# Nanobody swaps against a Nocardia TUDOR domain protein

The target is the hypervirulence associated protein TUDOR domain-containing protein from Nocardia.

Target sequence: MGEVFAVGDRIEWWSDIDGGPAEPGDPGAKKHTGTVASVHRNPNDDRQVVAYLVTSRSGVAGTYTTTVRPDLHRPTAATS

Starting nanobody, numbered sequentially along the chain: QVQLQESGGGLVQPGGSLRLSCAASGRIFRILEMSWFRQAPGKEREFVAVAVRYRGSTFYADSVQGRFTVSRDDAKNTVYLQMNSLKPEDTAVYYCAILALGEGGEPPEYWGQGTQVTVSA

Predicted structure:
Amino acid sequence: MGEVFAVGDRIEWWSDIDGGPAEPGDPGAKKHTGTVASVHRNPNDDRQVVAYLVTSRSGVAGTYTTTVRPDLHRPTAATS
Amino acid sequence: QVQLQESGGGLVQPGGSLRLSCAASGRIFRILEMSWFRQAPGKEREFVAVAVRYRGSTFYADSVQGRFTVSRDDAKNTVYLQMNSLKPEDTAVYYCAILALGEGGEPPEYWGQGTQVTVSA
């Protein structure tokens, strides 16, 4: 059970090239940050967040929207 | 350079079904996510469903959970949305979007032009 975020919160997480879980220092691991755009909860248990949609900025592409899973990506509050 | 074309929209009665398709063409490296969004008149575009590359996971907006099924065919770079038990509230322009790897490893997002779904008695 990790920290639960709300729309507008800035979060950070790490992923591999396929969007799966990764740890800092893993080969090919990338750190991401973004802003929670929506929160998707388990319809049978509204205390459980199953996914966030997160808007992230890219230096080349501008912005993009991606899926962050608490159970895989274990997002934390962004420090920067 | 990447183009998305939605198809399968139309007029259907409440309780009916439709299947939307979206084919991606052009120079495509690796598609991380294939998604559906919708926009009803006078409303903001809202998320409907996503099929992610990692382990083939899918996620749905609460309003469509249990009625809609998203799937992807990576050989055809195509995403589908099977919409069952349609309600008038599902009336909207449905857009597909993909998140694909781009230059520098930053994933650009591409959008289709939309297909109209109308659910009316």

All structures and binding outcomes here are computed predictions, not measurements.

## CDR1, CDR2 and the CDR3 glutamates

Trial 1. With V52F included, the binder is predicted to track the current lead, the starting nanobody, closely. In CDR2, Val52 only grazes target Thr67, whereas Phe52 rests against Thr67 and Arg69. Binder Phe59 trades those same partners for target His40 and Val50, so the packing may be mostly redistributed. The swap is set aside.

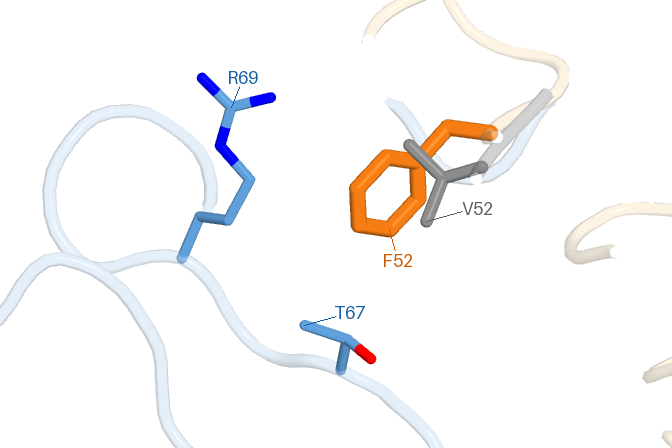
V52F beside target Thr67 and Arg69, with the old side chain gray, the new one orange and target residues blue. Here and below, any dashes link polar atoms that lie close in one sampled model; the discussion ignores those that don't recur across predictions.

Trial 2. After L32D, the binder is predicted to bind far more loosely. Leu32 in CDR1 lies against target Asp18, and the variant has no reliable pose. Placing one carboxylate beside another probably replaces packing with repulsion.

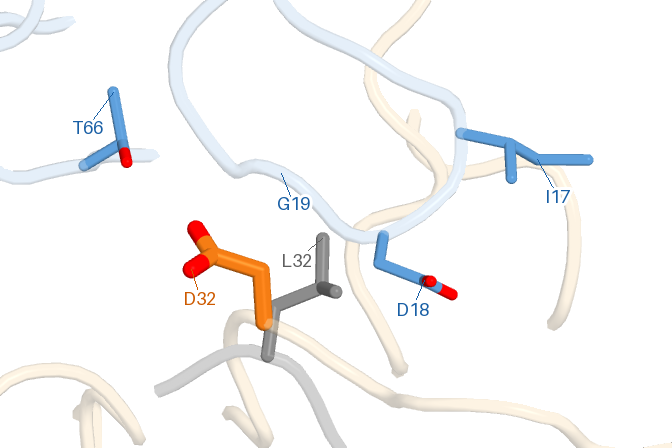
L32D near target Ile17, Asp18, Gly19 and Thr66.

Trial 3. Here's my read on Y54F with E106T: probably a loss in predicted affinity. Tyr54 in CDR2 covers target Gly20, Pro21 and Leu72. Glu106 in CDR3 hydrogen-bonds to the target's Ser58–Val60 loop and leans on Val60. The variant cannot be placed with confidence, and this trial cannot separate the two swaps.

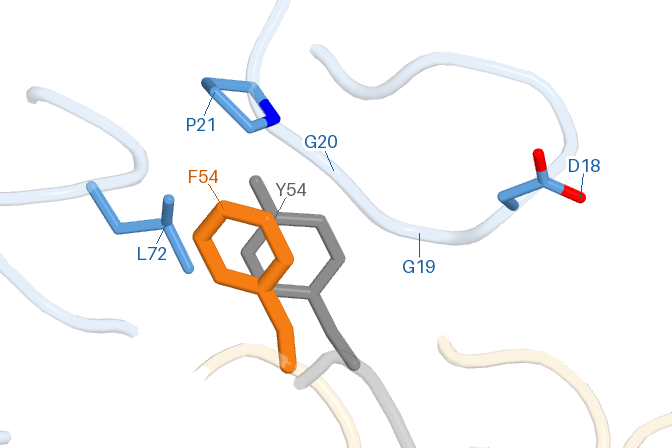
Y54F among target Gly19, Gly20, Pro21 and Leu72.

Trial 4. As long as S57G is included, the binder is expected to fall far short of the current lead. Ser57 in CDR2 hydrogen-bonds to target Arg69. Glycine removes the hydroxyl and may loosen the loop, either of which could explain why no dependable pose emerges.

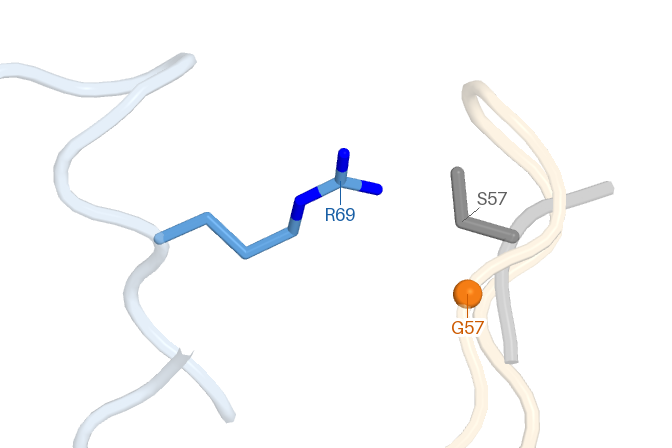
S57G beside target Arg69.

Trial 5. After E33L, predicted binding is much weaker. Glu33 in CDR1 hydrogen-bonds to Thr66 and Thr67 on a target strand, including the Thr67 backbone. Leucine can make none of these bonds, which probably accounts for the loss, though its pose is uncertain.

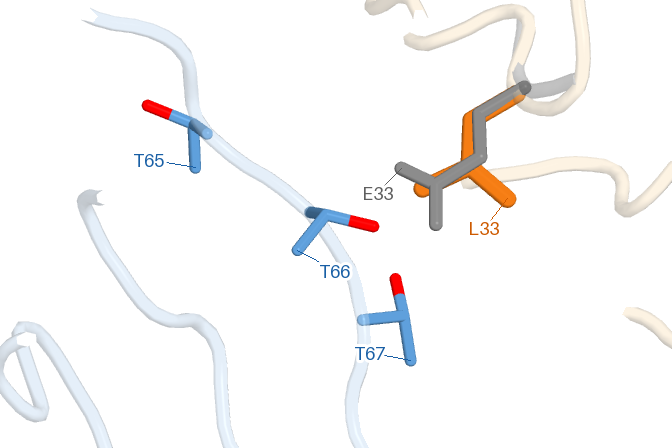
E33L, overlaid on the earlier design's pose, beside target Thr65, Thr66 and Thr67.

Trial 6. My read on E103I: probably a large loss in modelled affinity. Glu103 in CDR3 has no lasting contact with the target, and the variant has no trustworthy pose. The contacts do not explain this result.

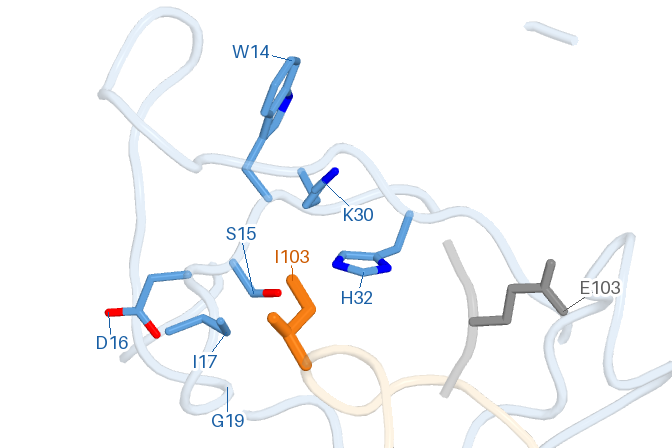
E103I, overlaid on the earlier design's pose, near target Trp14, Ile17, Lys30 and His32.

Trial 7. With R30L, the binder is predicted to underperform the current lead by a wide margin. Arg30 in CDR1 touches target Ile17 and forms a salt bridge with Asp18. Leucine could plausibly pack there but cannot pair with the charge, and the pose is unresolved.

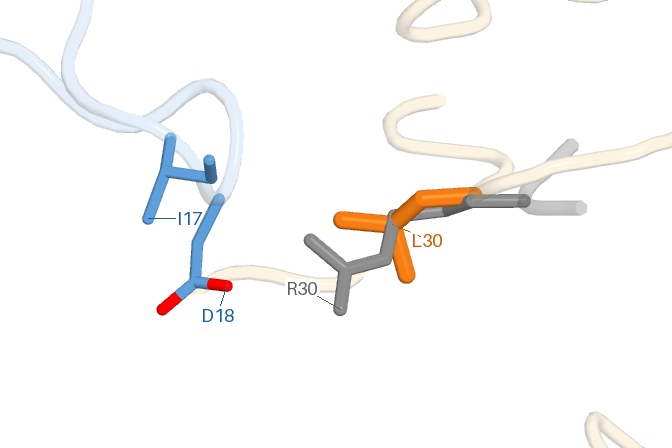
R30L beside target Ile17 and Asp18.

Trial 8. After R30A, the binder is predicted to bind more loosely, again without a reliable pose. Both replacements remove the charge facing target Asp18, suggesting that the salt bridge matters. The contacts do not say why alanine costs less than leucine. The starting nanobody remains the current lead.

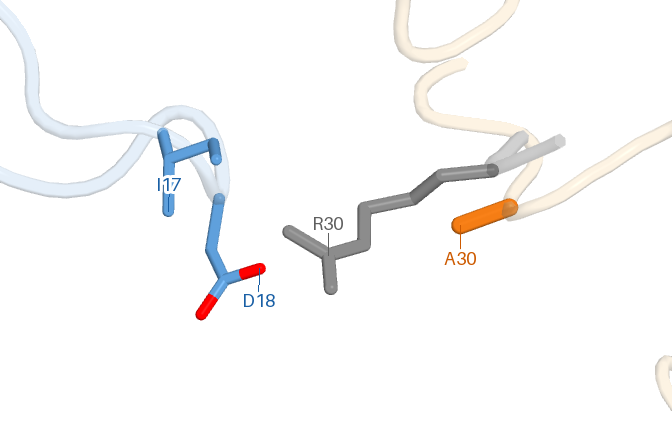
R30A beside target Ile17 and Asp18.

## CDR3 and the target loops

Trial 9. Here's my read on P108Y: probably a gain in predicted affinity. Pro108 just brushes target Ala61, while Tyr108 settles against both Val60 and Ala61. Binder Pro107 now meets target Ser58, which loses its hydrogen bond to binder Glu106. The gain could come from covering a hydrophobic patch or from freeing the backbone of proline's constraint. The swap is kept.

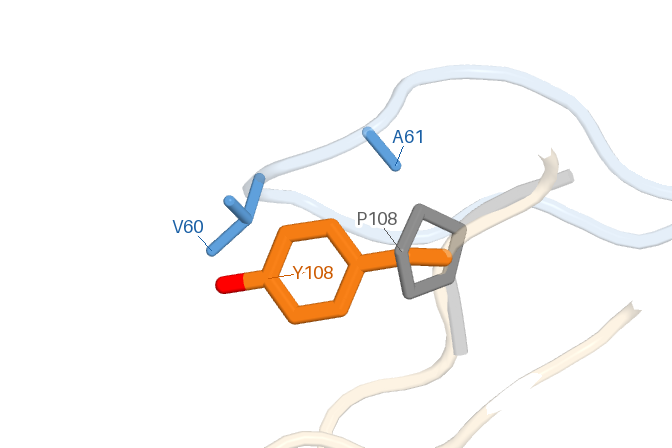
P108Y beside target Val60 and Ala61.

Trial 10. As long as L101I and G102D are both included, the binder is predicted to outbind the current lead. Ile101 meets target Ile17 as leucine does, and position 102 has no steady target contact either way. Binder Glu106 regains its bond to target Ser58, while binder Arg30 leaves target Ile17. A change in loop shape may be responsible, but neither swap can be credited alone. Both carry forward.

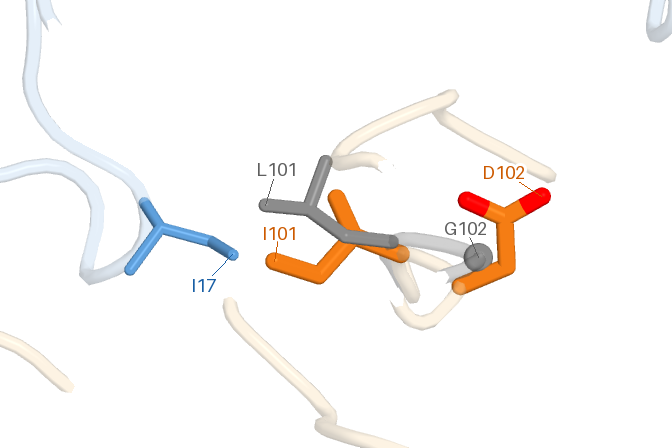
L101I and G102D near target Ile17.

## The target strands and their neighboring loops

Trial 11. After E33D and P107V, the binder is expected to bind about as before. The shorter Asp33 still hydrogen-bonds to target Thr67 but loses Thr66, and Val107 keeps target Tyr64 but loses Ser58. Small CDR2 gains at target Thr67 and Arg69 may compensate. Set beside E33L, this suggests that a carboxylate reaching Thr67 is what counts. Neither swap is kept.

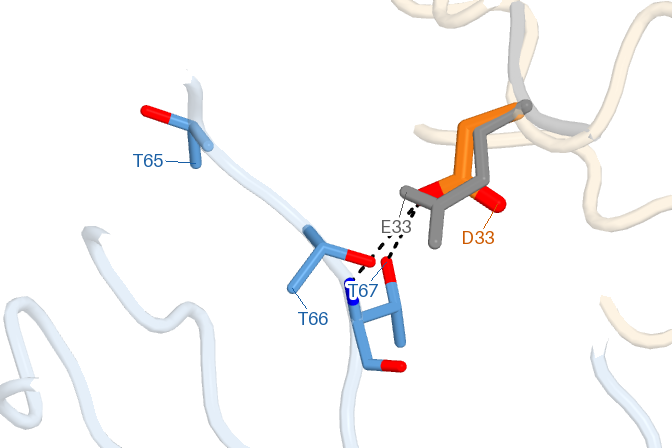
E33D beside target Thr65, Thr66 and Thr67.

Trial 12. My read on Y54F alone: probably no real difference in computed affinity. Either ring covers target Gly19, Gly20, Pro21 and Leu72, so the hydroxyl seems dispensable. This casts suspicion on E106T in trial 3, although the current lead has changed since then. Tyr54 stays.

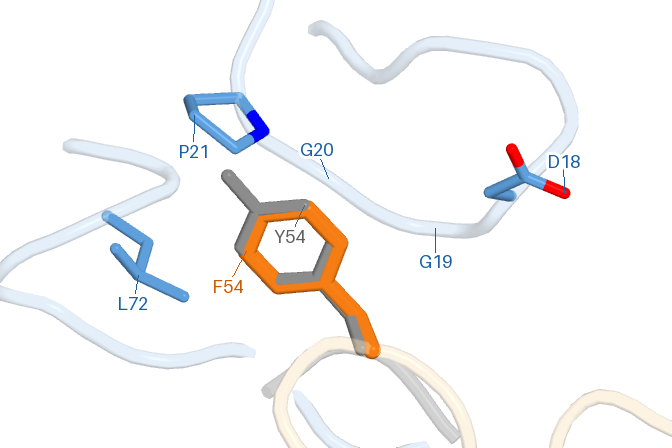
Y54F among target Gly19, Gly20, Pro21 and Leu72.

Trial 13. With F59R, the binder is expected to trail the current lead by a long way. Phe59 in CDR2 lies against target Val50, Ala51 and Arg69. Arg59 packs only against Ala51 and brings its positive charge close to Arg69, so repulsion probably compounds the lost packing. Binder Glu33 also loses part of its hold on target Thr67.

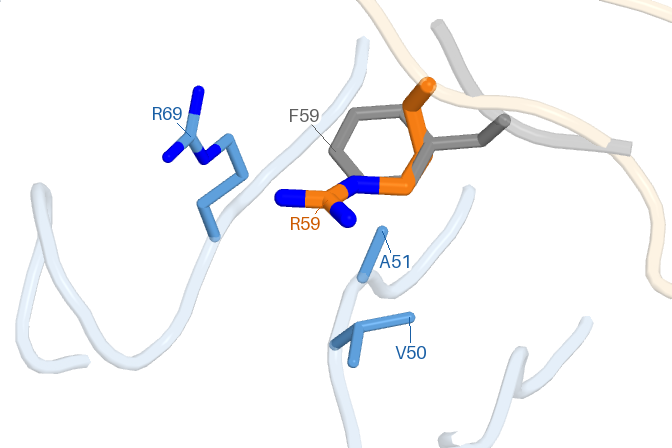
F59R beside target Val50, Ala51 and Arg69.

Trial 14. After E106Y, predicted binding is about the same. Tyr106 gives up the hydrogen bond to target Ser58 but still rests on Val60, and binder Phe29 picks up target Ile17. Reaching Val60 may matter more here than carrying a charge. Glu106 stays.

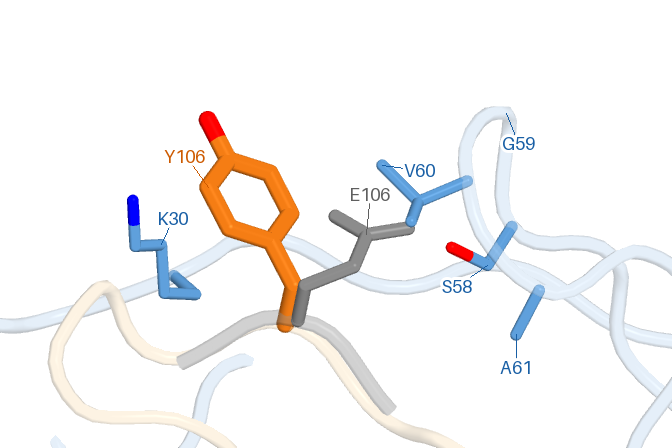
E106Y near target Lys30, Ser58, Gly59 and Val60.

Trial 15. Here's my read on F59S with E103Q: probably a loss in predicted affinity. Ser59 loses target Val50 and scarcely reaches Ala51 and Arg69, while Gln103 loses a glancing contact with target Ile17. New contacts elsewhere with target Ile17 and Asp18 apparently do not compensate. The missing ring is a plausible cause, but binder position 103 is also sensitive, so neither swap takes the blame alone.

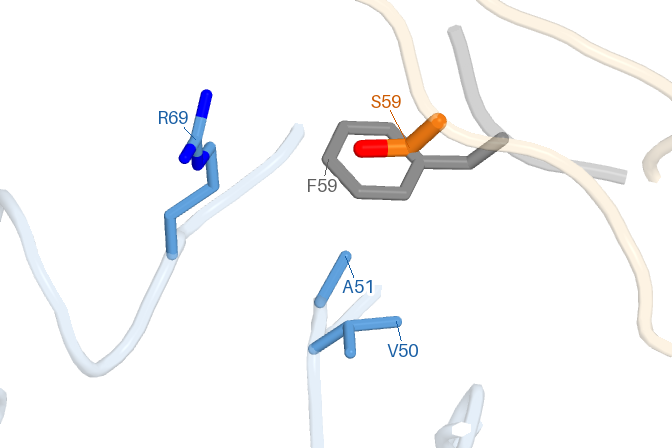
F59S beside target Val50, Ala51 and Arg69.

## Along CDR3

Trial 16. With Y108D, the binder is predicted to stay level with the current lead. In this background Tyr108 only skims target Ala61, as does Asp108. Binder Glu106 loses its bond to target Ser58, and the binder's Tyr54 backbone gains one to target Arg69. Since such different side chains fare alike, the gain in trial 9 may owe more to removing proline than to adding a ring. Tyr108 stays.

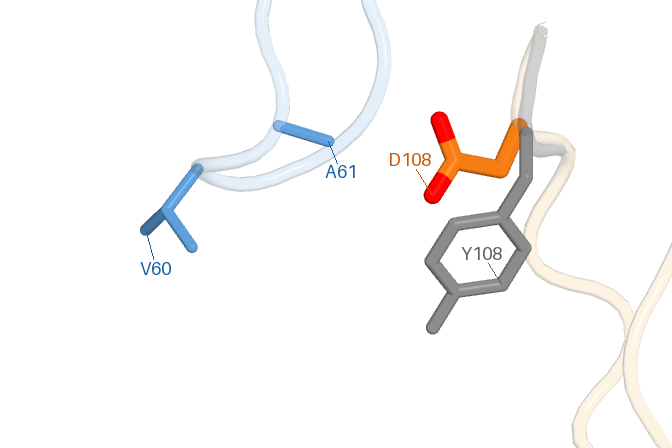
Y108D beside target Val60 and Ala61.

Trial 17. After E109D, the binder is predicted to bind more loosely. Glu109 lies along target Tyr64 and hydrogen-bonds to the Thr65 backbone. Aspartate keeps the charge and the Tyr64 contact but loses the bond, probably because it is one methylene too short.

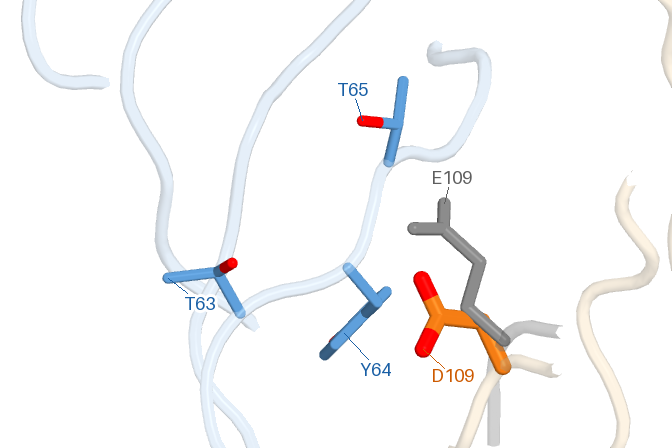
E109D beside target Thr63, Tyr64 and Thr65.

Trial 18. My read on I101W: probably a drop in modelled affinity. Ile101 touches only target Ile17, whereas Trp101 also bonds to its backbone and reaches target Lys30 and His32. Binder Glu106 loses its bond to target Ser58, but other variants tolerate that. The contacts leave the drop unexplained, though the bulky indole may strain CDR3.

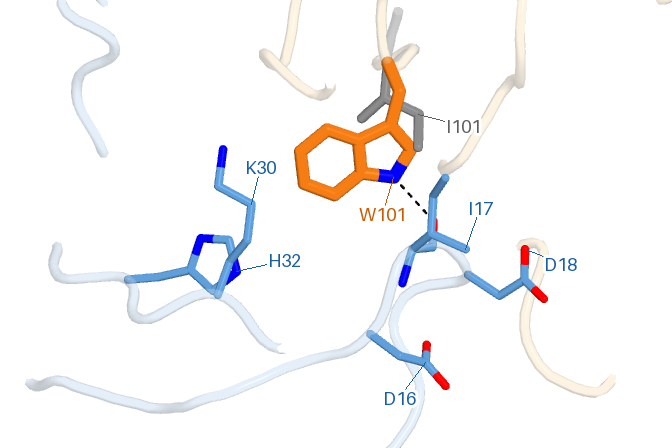
I101W among target Ile17, Asp18, Lys30 and His32.

## CDR2 at target Thr67 and Arg69

Trial 19. With V52F added to the reworked binder, it is predicted to outbind the current lead. As in trial 1, the ring turns a faint touch on target Thr67 into packing against Thr67 and Arg69, and binder Phe59 shifts from target Arg69 to His40. This time binder Arg30 and Arg53 also gain packing against target Ile17 and Asp18, respectively. The two backgrounds differ only in CDR3, so the value of Phe52 appears to depend on that loop. The swap is kept.

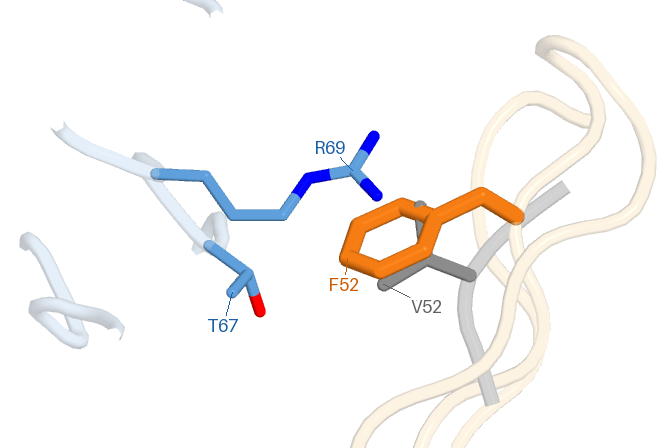
V52F beside target Thr67 and Arg69.

## The whole interface

The best design combines V52F, L101I, G102D and P108Y. It is predicted to bind far better than the starting nanobody, with a confidently modelled interface.

Final sequence: QVQLQESGGGLVQPGGSLRLSCAASGRIFRILEMSWFRQAPGKEREFVAVAFRYRGSTFYADSVQGRFTVSRDDAKNTVYLQMNSLKPEDTAVYYCAILAIDEGGEPYEYWGQGTQVTVSA

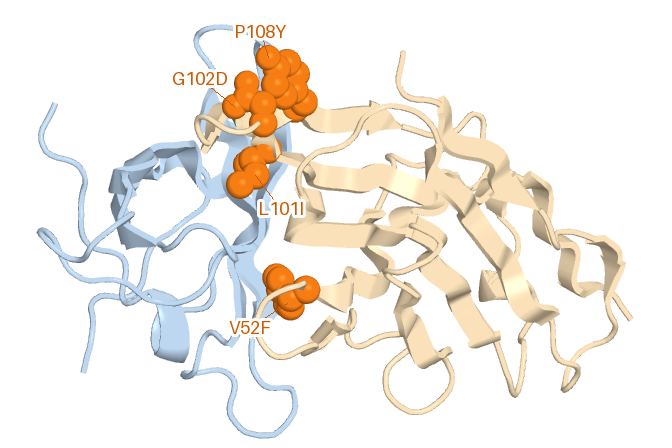
The final complex, with the target pale blue, the binder pale orange and side chains that differ from the start as orange spheres.

The predictions favor a binder that keeps its polar anchors: a positive Arg30 at target Asp18, a carboxylate at position 33 for target Thr67, the Ser57 hydroxyl at target Arg69, and a full-length Glu109 for the target's Thr65 backbone. Around these, they favor nonpolar Leu32 and aromatic rings at binder positions 54 and 59, plus one at 52 once CDR3 is reworked.

In CDR3, they favor Ile101 together with Asp102, retaining Glu103, and replacing Pro108, where tyrosine and aspartate fare alike. Position 106 accepts glutamate or tyrosine, both long enough to reach target Val60. The predictions disfavor like charges facing target Asp18 or Arg69, nonpolar replacements for the anchors or for binder Glu103, and tryptophan at position 101 despite its extra contacts.